# Side-chain changes at a nanobody interface with XisI

An arginine in a loop of XisI, a protein from Cyanophyceae, meets a tyrosine, a tryptophan and an aspartate of the starting nanobody. Around it lie a helix, strands bearing hydrophobic side chains, and an acidic loop. All structures and binding effects described here are computed rather than measured.

Target sequence: MDRLDQQREAIHSVLQAHLQIAERNRDRTPIETFALTNAATDDYFLLATDYKAGQRVYGVLVHLRLHDGKIVVEQNNVEDFIEDLIDLGVPEDELVTGSEPGDRAPRQISV

Starting nanobody: EVQLVESGGGLVQAGGSLRLSCVASGISFSYYGMAWYRQPPGNERDWVATIIVDIISEADSVKGRFTVSRDNAKNTLYLQMNSLEPEDTATYYCWDEKTDIWGQGTLVTVSS

Structure prediction before any mutation:
Amino acid sequence: MDRLDQQREAIHSVLQAHLQIAERNRDRTPIETFALTNAATDDYFLLATDYKAGQRVYGVLVHLRLHDGKIVVEQNNVEDFIEDLIDLGVPEDELVTGSEPGDRAPRQISV
Amino acid sequence: EVQLVESGGGLVQAGGSLRLSCVASGISFSYYGMAWYRQPPGNERDWVATIIVDIISEADSVKGRFTVSRDNAKNTLYLQMNSLEPEDTATYYCWDEKTDIWGQGTLVTVSS
């Protein structure tokens, strides 16, 4: 399994763990949590949503992007998300913040 | 070990205000989801408000009167309670979604 596939599997595993937390607790809060992924761009989101004042609103818990062998952390509001990736075997030197020079990922276009 | 400790409860006259605090300790404080619940005397525990990231949802009975906020640097969740009514009398509990752990509660008594 190549490095990119290992990164995708780790991200998917951590997303699923957090989705299971949300599912376990869905009857305790009206706020819903879900994942949104785009394999063509390698964008991975964990989102919260609620219906407030007649409108659907969203909050970004996590946004990760794969670029140039790195996991680019564009947004992270889940403090242990990165630690969970490391615990699954993602090397710390593969994790970068979205403010790094050249961290805007080119799109991977599936054909 | 994760521990949640509520404080700030007490006796207050109707129309008054209180600010409750919930301090988390023991492991990395998760910003995932935290909530306030309350248990009126002789009744079941009722949901009051939840915060996830910057999304806040409140029960209809407290909307416009109670405000939830979070200070991540202090690992503290707050409940600002304004325009208190005798029906708000309850033990107030903090709950952490990730760990499914509750605090011990803090008693709020609203007198006429």
């Amino acid at each position: 399994m190549d490095r990119l596939d290992q990164q995708r599997e780790a991200i998917h595993s951590v997303l699923q763990a957090h989705l299971q937390i949300a599912e376990r607790n869905r009857d305790r809060t009206p706020i819903e949590t879900f994942a949104l992924t785009n394999a063509a761009t390698d964008d991975y989101f964990l989102l919260a949503t609620d219906y407030k004042a007649g409108q659907r609103v969203y909050g970004v818990l996590v946004h990760l992007r794969l670029h140039d062998g790195k996991i680019v952390v564009e947004q992270n509001n889940v403090e242990d998300f990165i630690e969970d990736l490391i615990d699954l075997g993602v090397p710390e030197d593969e994790l970068v913040t979205g403010s790094e020079p050249g961290d805007r990922a080119p799109r991977q276009i599936s054909v | 070990e994760v521990q949640l400790v509520e404080s700030g409860g007490g006796l207050v006259q109707a129309g008054g205000s209180l600010r409750l605090s919930c301090v988390a300790s023991g492991i990395s404080f998760s910003y995932y989801g935290m909530a306030w619940y309350r248990q009126p005397p002789g009744n079941e525990r009722d949901w009051v408000a939840t915060i996830i990231v910057d999304i806040i949802s409140e029960a209809d009975s407290v909307k416009g009167r109670f405000t939830v906020s979070r200070d991540n640097a202090k690992n503290t969740l707050y409940l600002q309670m304004n325009s208190l009514e005798p029906e708000d009398t309850a033990t107030y509990y903090c709950w952490d979604e990730k760990t499914d752990i509750w605090g011990q509660g803090t008693l709020v008594t609203v007198s006429s």

Numbering is sequential along each chain, not by an antibody scheme. Swaps are always in the binder, and target residues are marked as such. Each round is compared with the reference, the best design up to that point.

## 1. I56S and K98R

Together, I56S and K98R leave predicted binding about as it was. In CDR2, S56 keeps the backbone hydrogen bond to target K52 and adds another. In CDR3, R98 forms salt bridges with target E79 and D80, where lysine reaches only D80, but loses a backbone bond to target R24. Neither swap is kept.

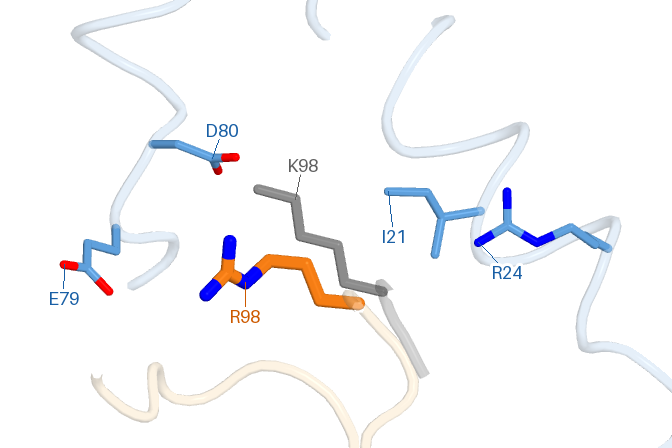
K98R near target R24, E79 and D80, with the old side chain gray, the new one orange and target residues blue. Each close-up shows one of several predicted models, with close polar atoms joined by dashes; the discussion ignores those that don't recur across predictions.

## 2. D54N and I55V

D54N with I55V strengthens the predicted interaction. In CDR2, D54 only grazes target G59, whereas N54, whose amide can donate a hydrogen bond, bonds to the backbone of target Y58. The smaller V55 retains packing on target I31, A48 and Y58. The new bond plausibly helps, although the swaps are not separated. Both enter the reference.

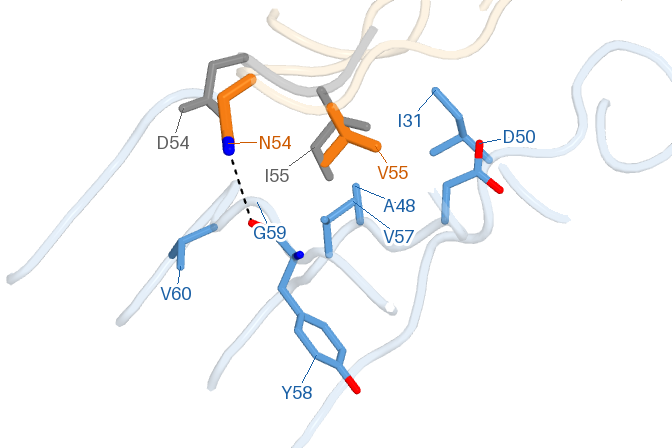
D54N and I55V beside target I31, A48, Y58 and G59.

## 3. Y32T and I56R

The sequence containing Y32T and I56R is predicted to bind more loosely. In CDR1, Y32 hydrogen-bonds to target H18 and packs on the helix, while T32 merely brushes target L61 and V78. Position 56 remains marginal. Binder Y31 and N54 also lose their bonds to the target backbone, which may matter more. Both swaps are discarded.

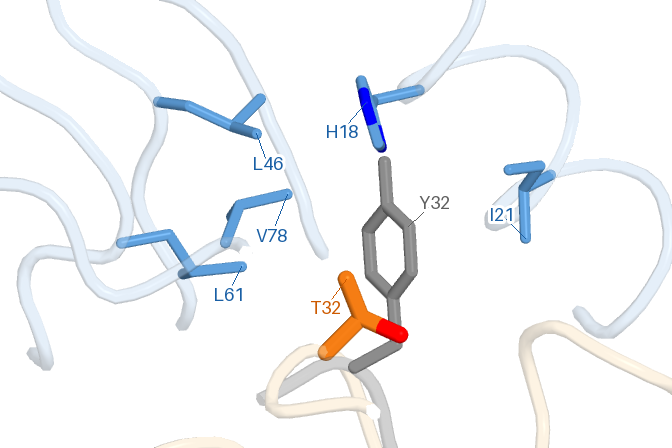
Y32T among target H18, I21, L61 and V78.

## 4. V53I and E58Y

V53I and E58Y, both in CDR2, sharply reduce predicted binding and are dropped. I53 packs on target L61 and N77 just as valine does, and Y58 gives up only a faint contact with target K52. These contacts do not explain so large a loss.

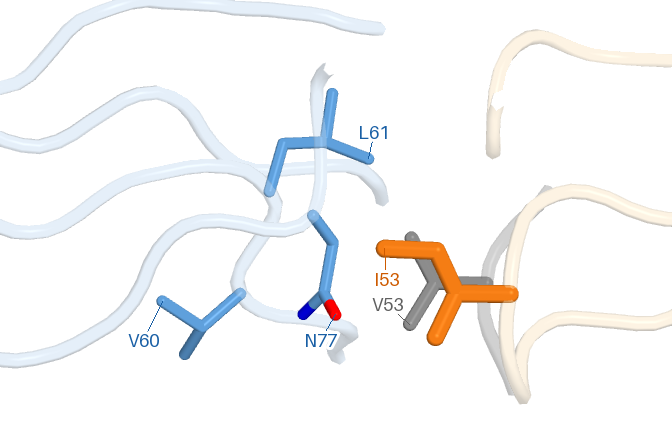
V53I beside target L61 and N77.

## 5. V55H and D100S

V55H with D100S greatly weakens the predicted interaction, and no reliable binding arrangement emerges. Histidine is larger and more polar than the valine lying against target I31, A48 and Y58. In CDR3, serine lacks the charge that pairs D100 with target R28. Either change could be responsible, and neither is kept.

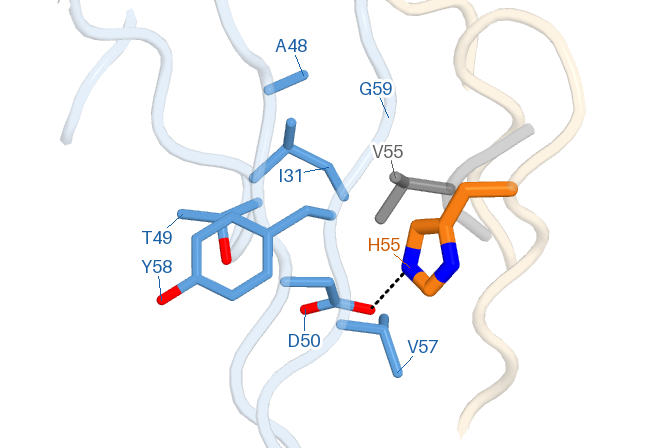
V55H with target I31, A48 and Y58.

## 6. F29E and T99V

The sequence carrying F29E and T99V is expected to bind about as tightly as the reference, which stands. In CDR1, F29 has only a glancing contact with target E79, and glutamate makes no lasting one. Position 99 in CDR3 has no stable target contact with either side chain.

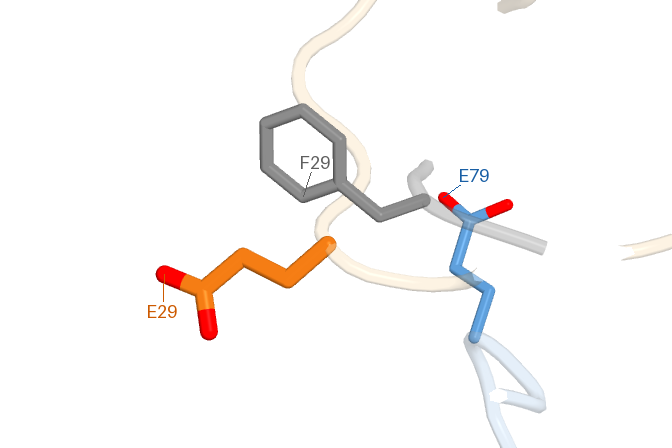
F29E near target E79.

## 7. S28H

S28H leaves predicted binding essentially unchanged and is not retained. In CDR1, serine packs on target E79, while histidine, usually uncharged, only skims it. Binder Y31 loses its backbone bond with target N77, and binder Y32 its contacts with target H18, which suggests that these interactions are dispensable.

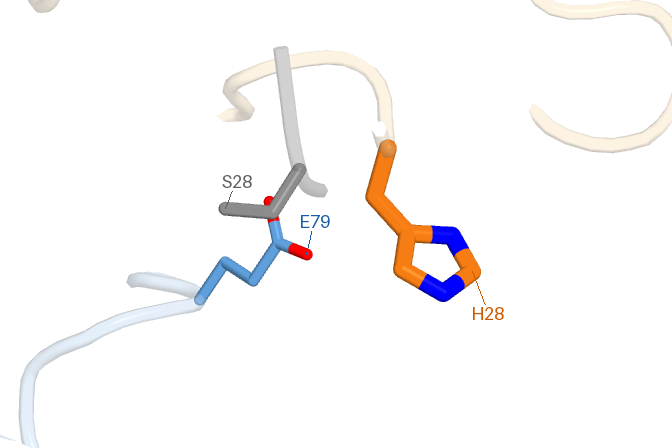
S28H near target E79.

## 8. N54M

N54M severely weakens the predicted interaction and is rejected. Methionine cannot replace the amide's hydrogen bond to the backbone of target Y58, and it finds no other stable contact. Since this swap stands alone, it supports the inference that the position suits a compact polar side chain.

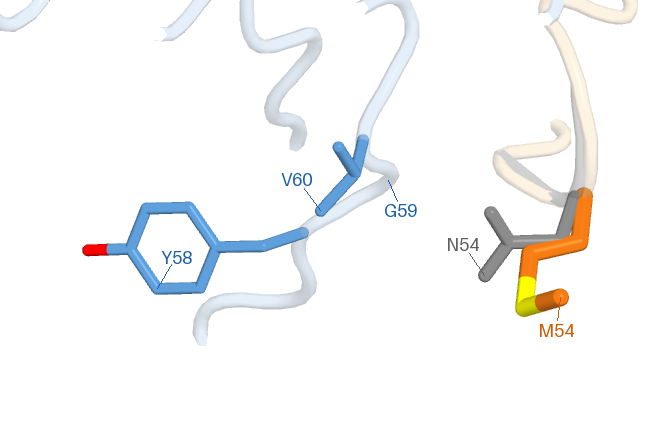
N54M beside target Y58, G59 and V60.

## 9. K98D

With K98D, the nanobody is predicted to bind more loosely, so lysine stays. The backbone bond to target R24 survives, but the salt bridge with target D80 gives way to two neighboring negative charges. An electrostatic explanation also fits round 1, where arginine is tolerated.

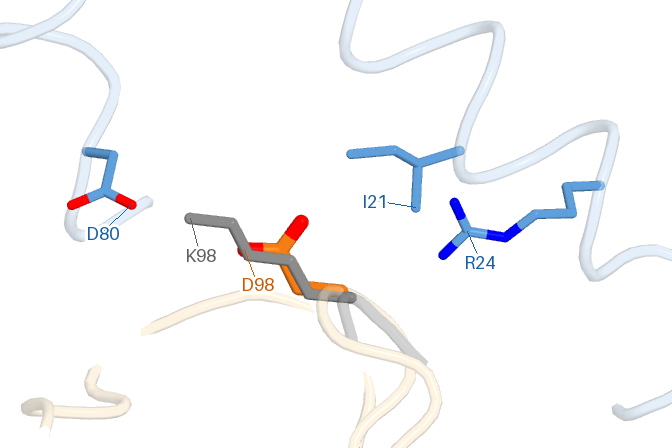
K98D with target R24 and D80.

## 10. S30Q and T50M

S30Q and T50M reduce predicted binding and are set aside. In CDR1, Q30 loses a marginal contact with target N77. In CDR2, M50 still packs on target T29 and I31 but lacks threonine's hydrogen bond to target T29. The missing hydroxyl is a plausible cause, though not an isolated one.

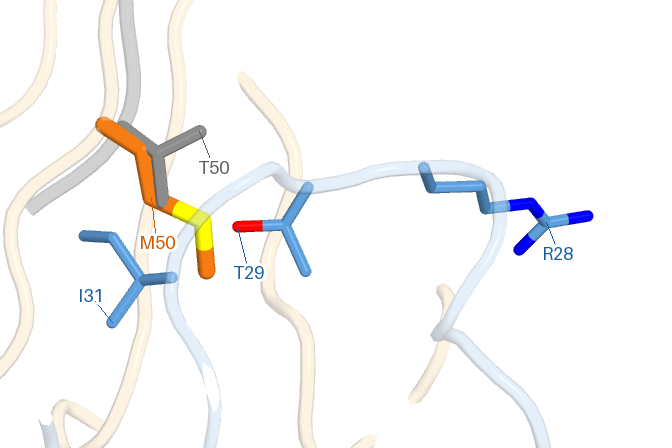
T50M against target T29 and I31.

## 11. F29Y and T50F

F29Y with T50F weakens the predicted interaction drastically, leaving no dependable model of the complex. Position 29 is peripheral and tolerates glutamate in round 6, so suspicion falls on F50, a bulky ring without the hydroxyl that bonds to target T29. Neither swap is carried forward.

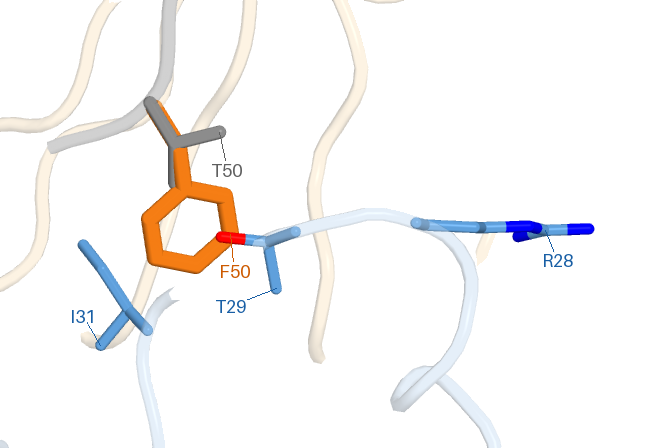
T50F beside target R28, T29 and I31.

## 12. Y31T and E97K

The design bearing Y31T and E97K is expected to bind less tightly and is discarded. In CDR1, T31 still packs and hydrogen-bonds at target N77. In CDR3, K97 contacts target A22 and keeps the backbone bond to target N25, but loses glutamate's packing on target I21 and N25 and its bond to target R24. A positive charge may be unwelcome near that arginine.

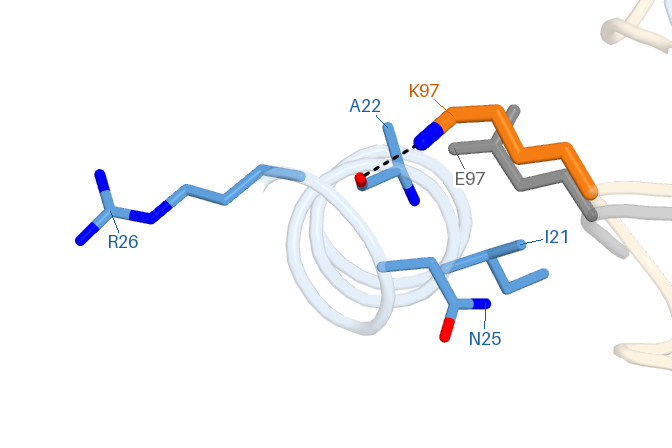
E97K near target I21, A22 and N25.

## 13. Y32E

Y32E improves predicted binding and joins the reference. Tyrosine's contacts with target H18 and I21 disappear, and glutamate packs on target V78 instead. The helix contacts therefore seem unnecessary, so their loss alone is unlikely to explain round 3. The contacts do not show why a glutamate gains so near an acidic loop.

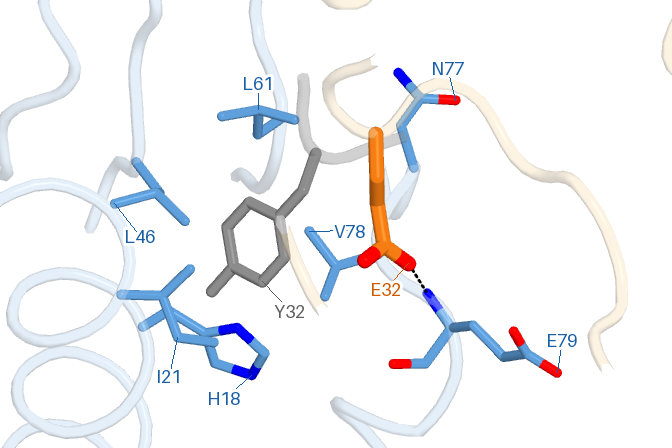
Y32E among target H18, I21, V78 and E79.

## 14. S30D and S57G

S30D and S57G leave the predicted interaction much the same and are not adopted. D30 gains packing on target V78 and E79 and a bond to the latter's backbone, at the price of adjacent like charges. In CDR2, G57 gives up serine's packing on target P30 and I31 and its hydrogen bond to target D50. Gains and losses may cancel.

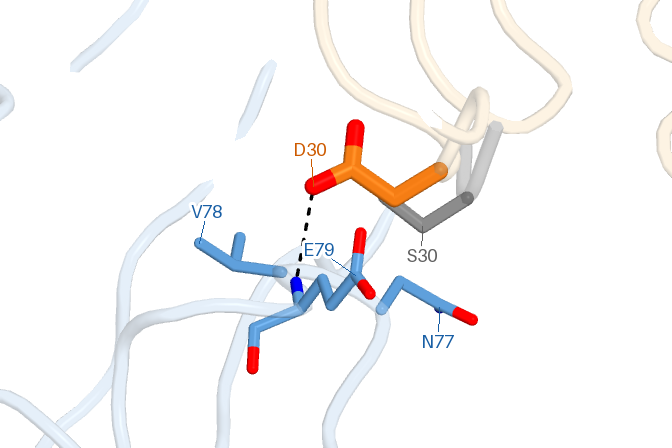
S30D beside target N77, V78 and E79.

## 15. I56W and S57T

The sequence containing I56W and S57T is predicted to bind far more loosely and is rejected. W56 packs on target K52, but T57 loses the hydrogen bond to target D50. Binder Y37 and T50 also lose their bonds to target R28 and T29, suggesting that the added bulk displaces the binder from this loop.

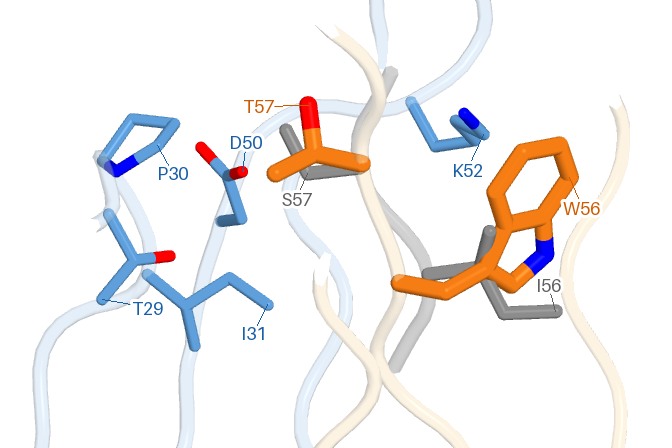
I56W and S57T near target P30, I31, D50 and K52.

## 16. S28R and Y31N

S28R with Y31N boosts predicted binding, and both are kept. Binder R28 replaces serine's backbone bond to target E79 with a salt bridge. N31 still packs on target N77, trading a bond between the two backbones for a side-chain hydrogen bond. Both suit this polar, acidic loop, and neither can be credited alone.

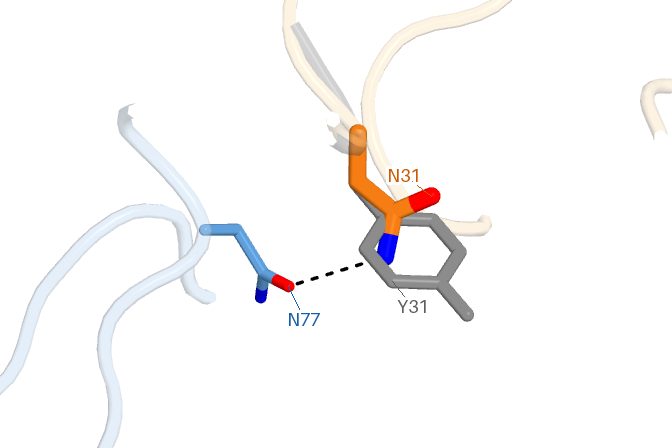
Y31N beside target N77.

## The resulting design

The best design overall comes from round 16 and carries S28R, Y31N, Y32E, D54N and I55V. It is predicted to bind far better than the starting nanobody, and its interface is modelled with confidence.

Final sequence: EVQLVESGGGLVQAGGSLRLSCVASGIRFSNEGMAWYRQPPGNERDWVATIIVNVISEADSVKGRFTVSRDNAKNTLYLQMNSLEPEDTATYYCWDEKTDIWGQGTLVTVSS

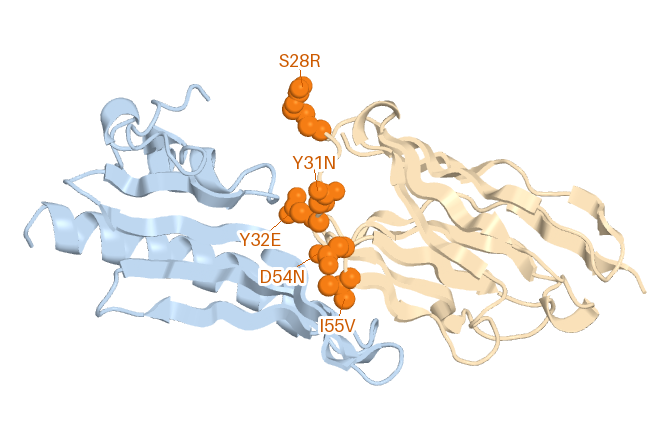
The final complex, with the target pale blue, the binder pale orange and side chains that differ from the start as orange spheres.

## What the target asks of a binder

The predictions favor a compact hydrophobic surface in CDR2, where binder I52, V53 and V55 cover target I31, A48, Y58 and L61. Small polar side chains border it, with N54 bonding to the backbone of target Y58 and T50 to target T29. Binder Y37, W95 and D100 engage target R28, W47 packs on target P30, and E97 lies against the helix, although none of these is tested alone.

At the acidic loop, the favored binder has positive side chains at 28 and 98, facing target E79 and D80, with asparagine at 31 and glutamate at 32. Positions 29 and 99 appear to contribute little.

The predictions argue most directly against methionine at 54 and a negative charge at 98. Paired swaps also counsel caution over added bulk at 50, 53 and 55 to 58, lysine at 97, and removing the charge at 100.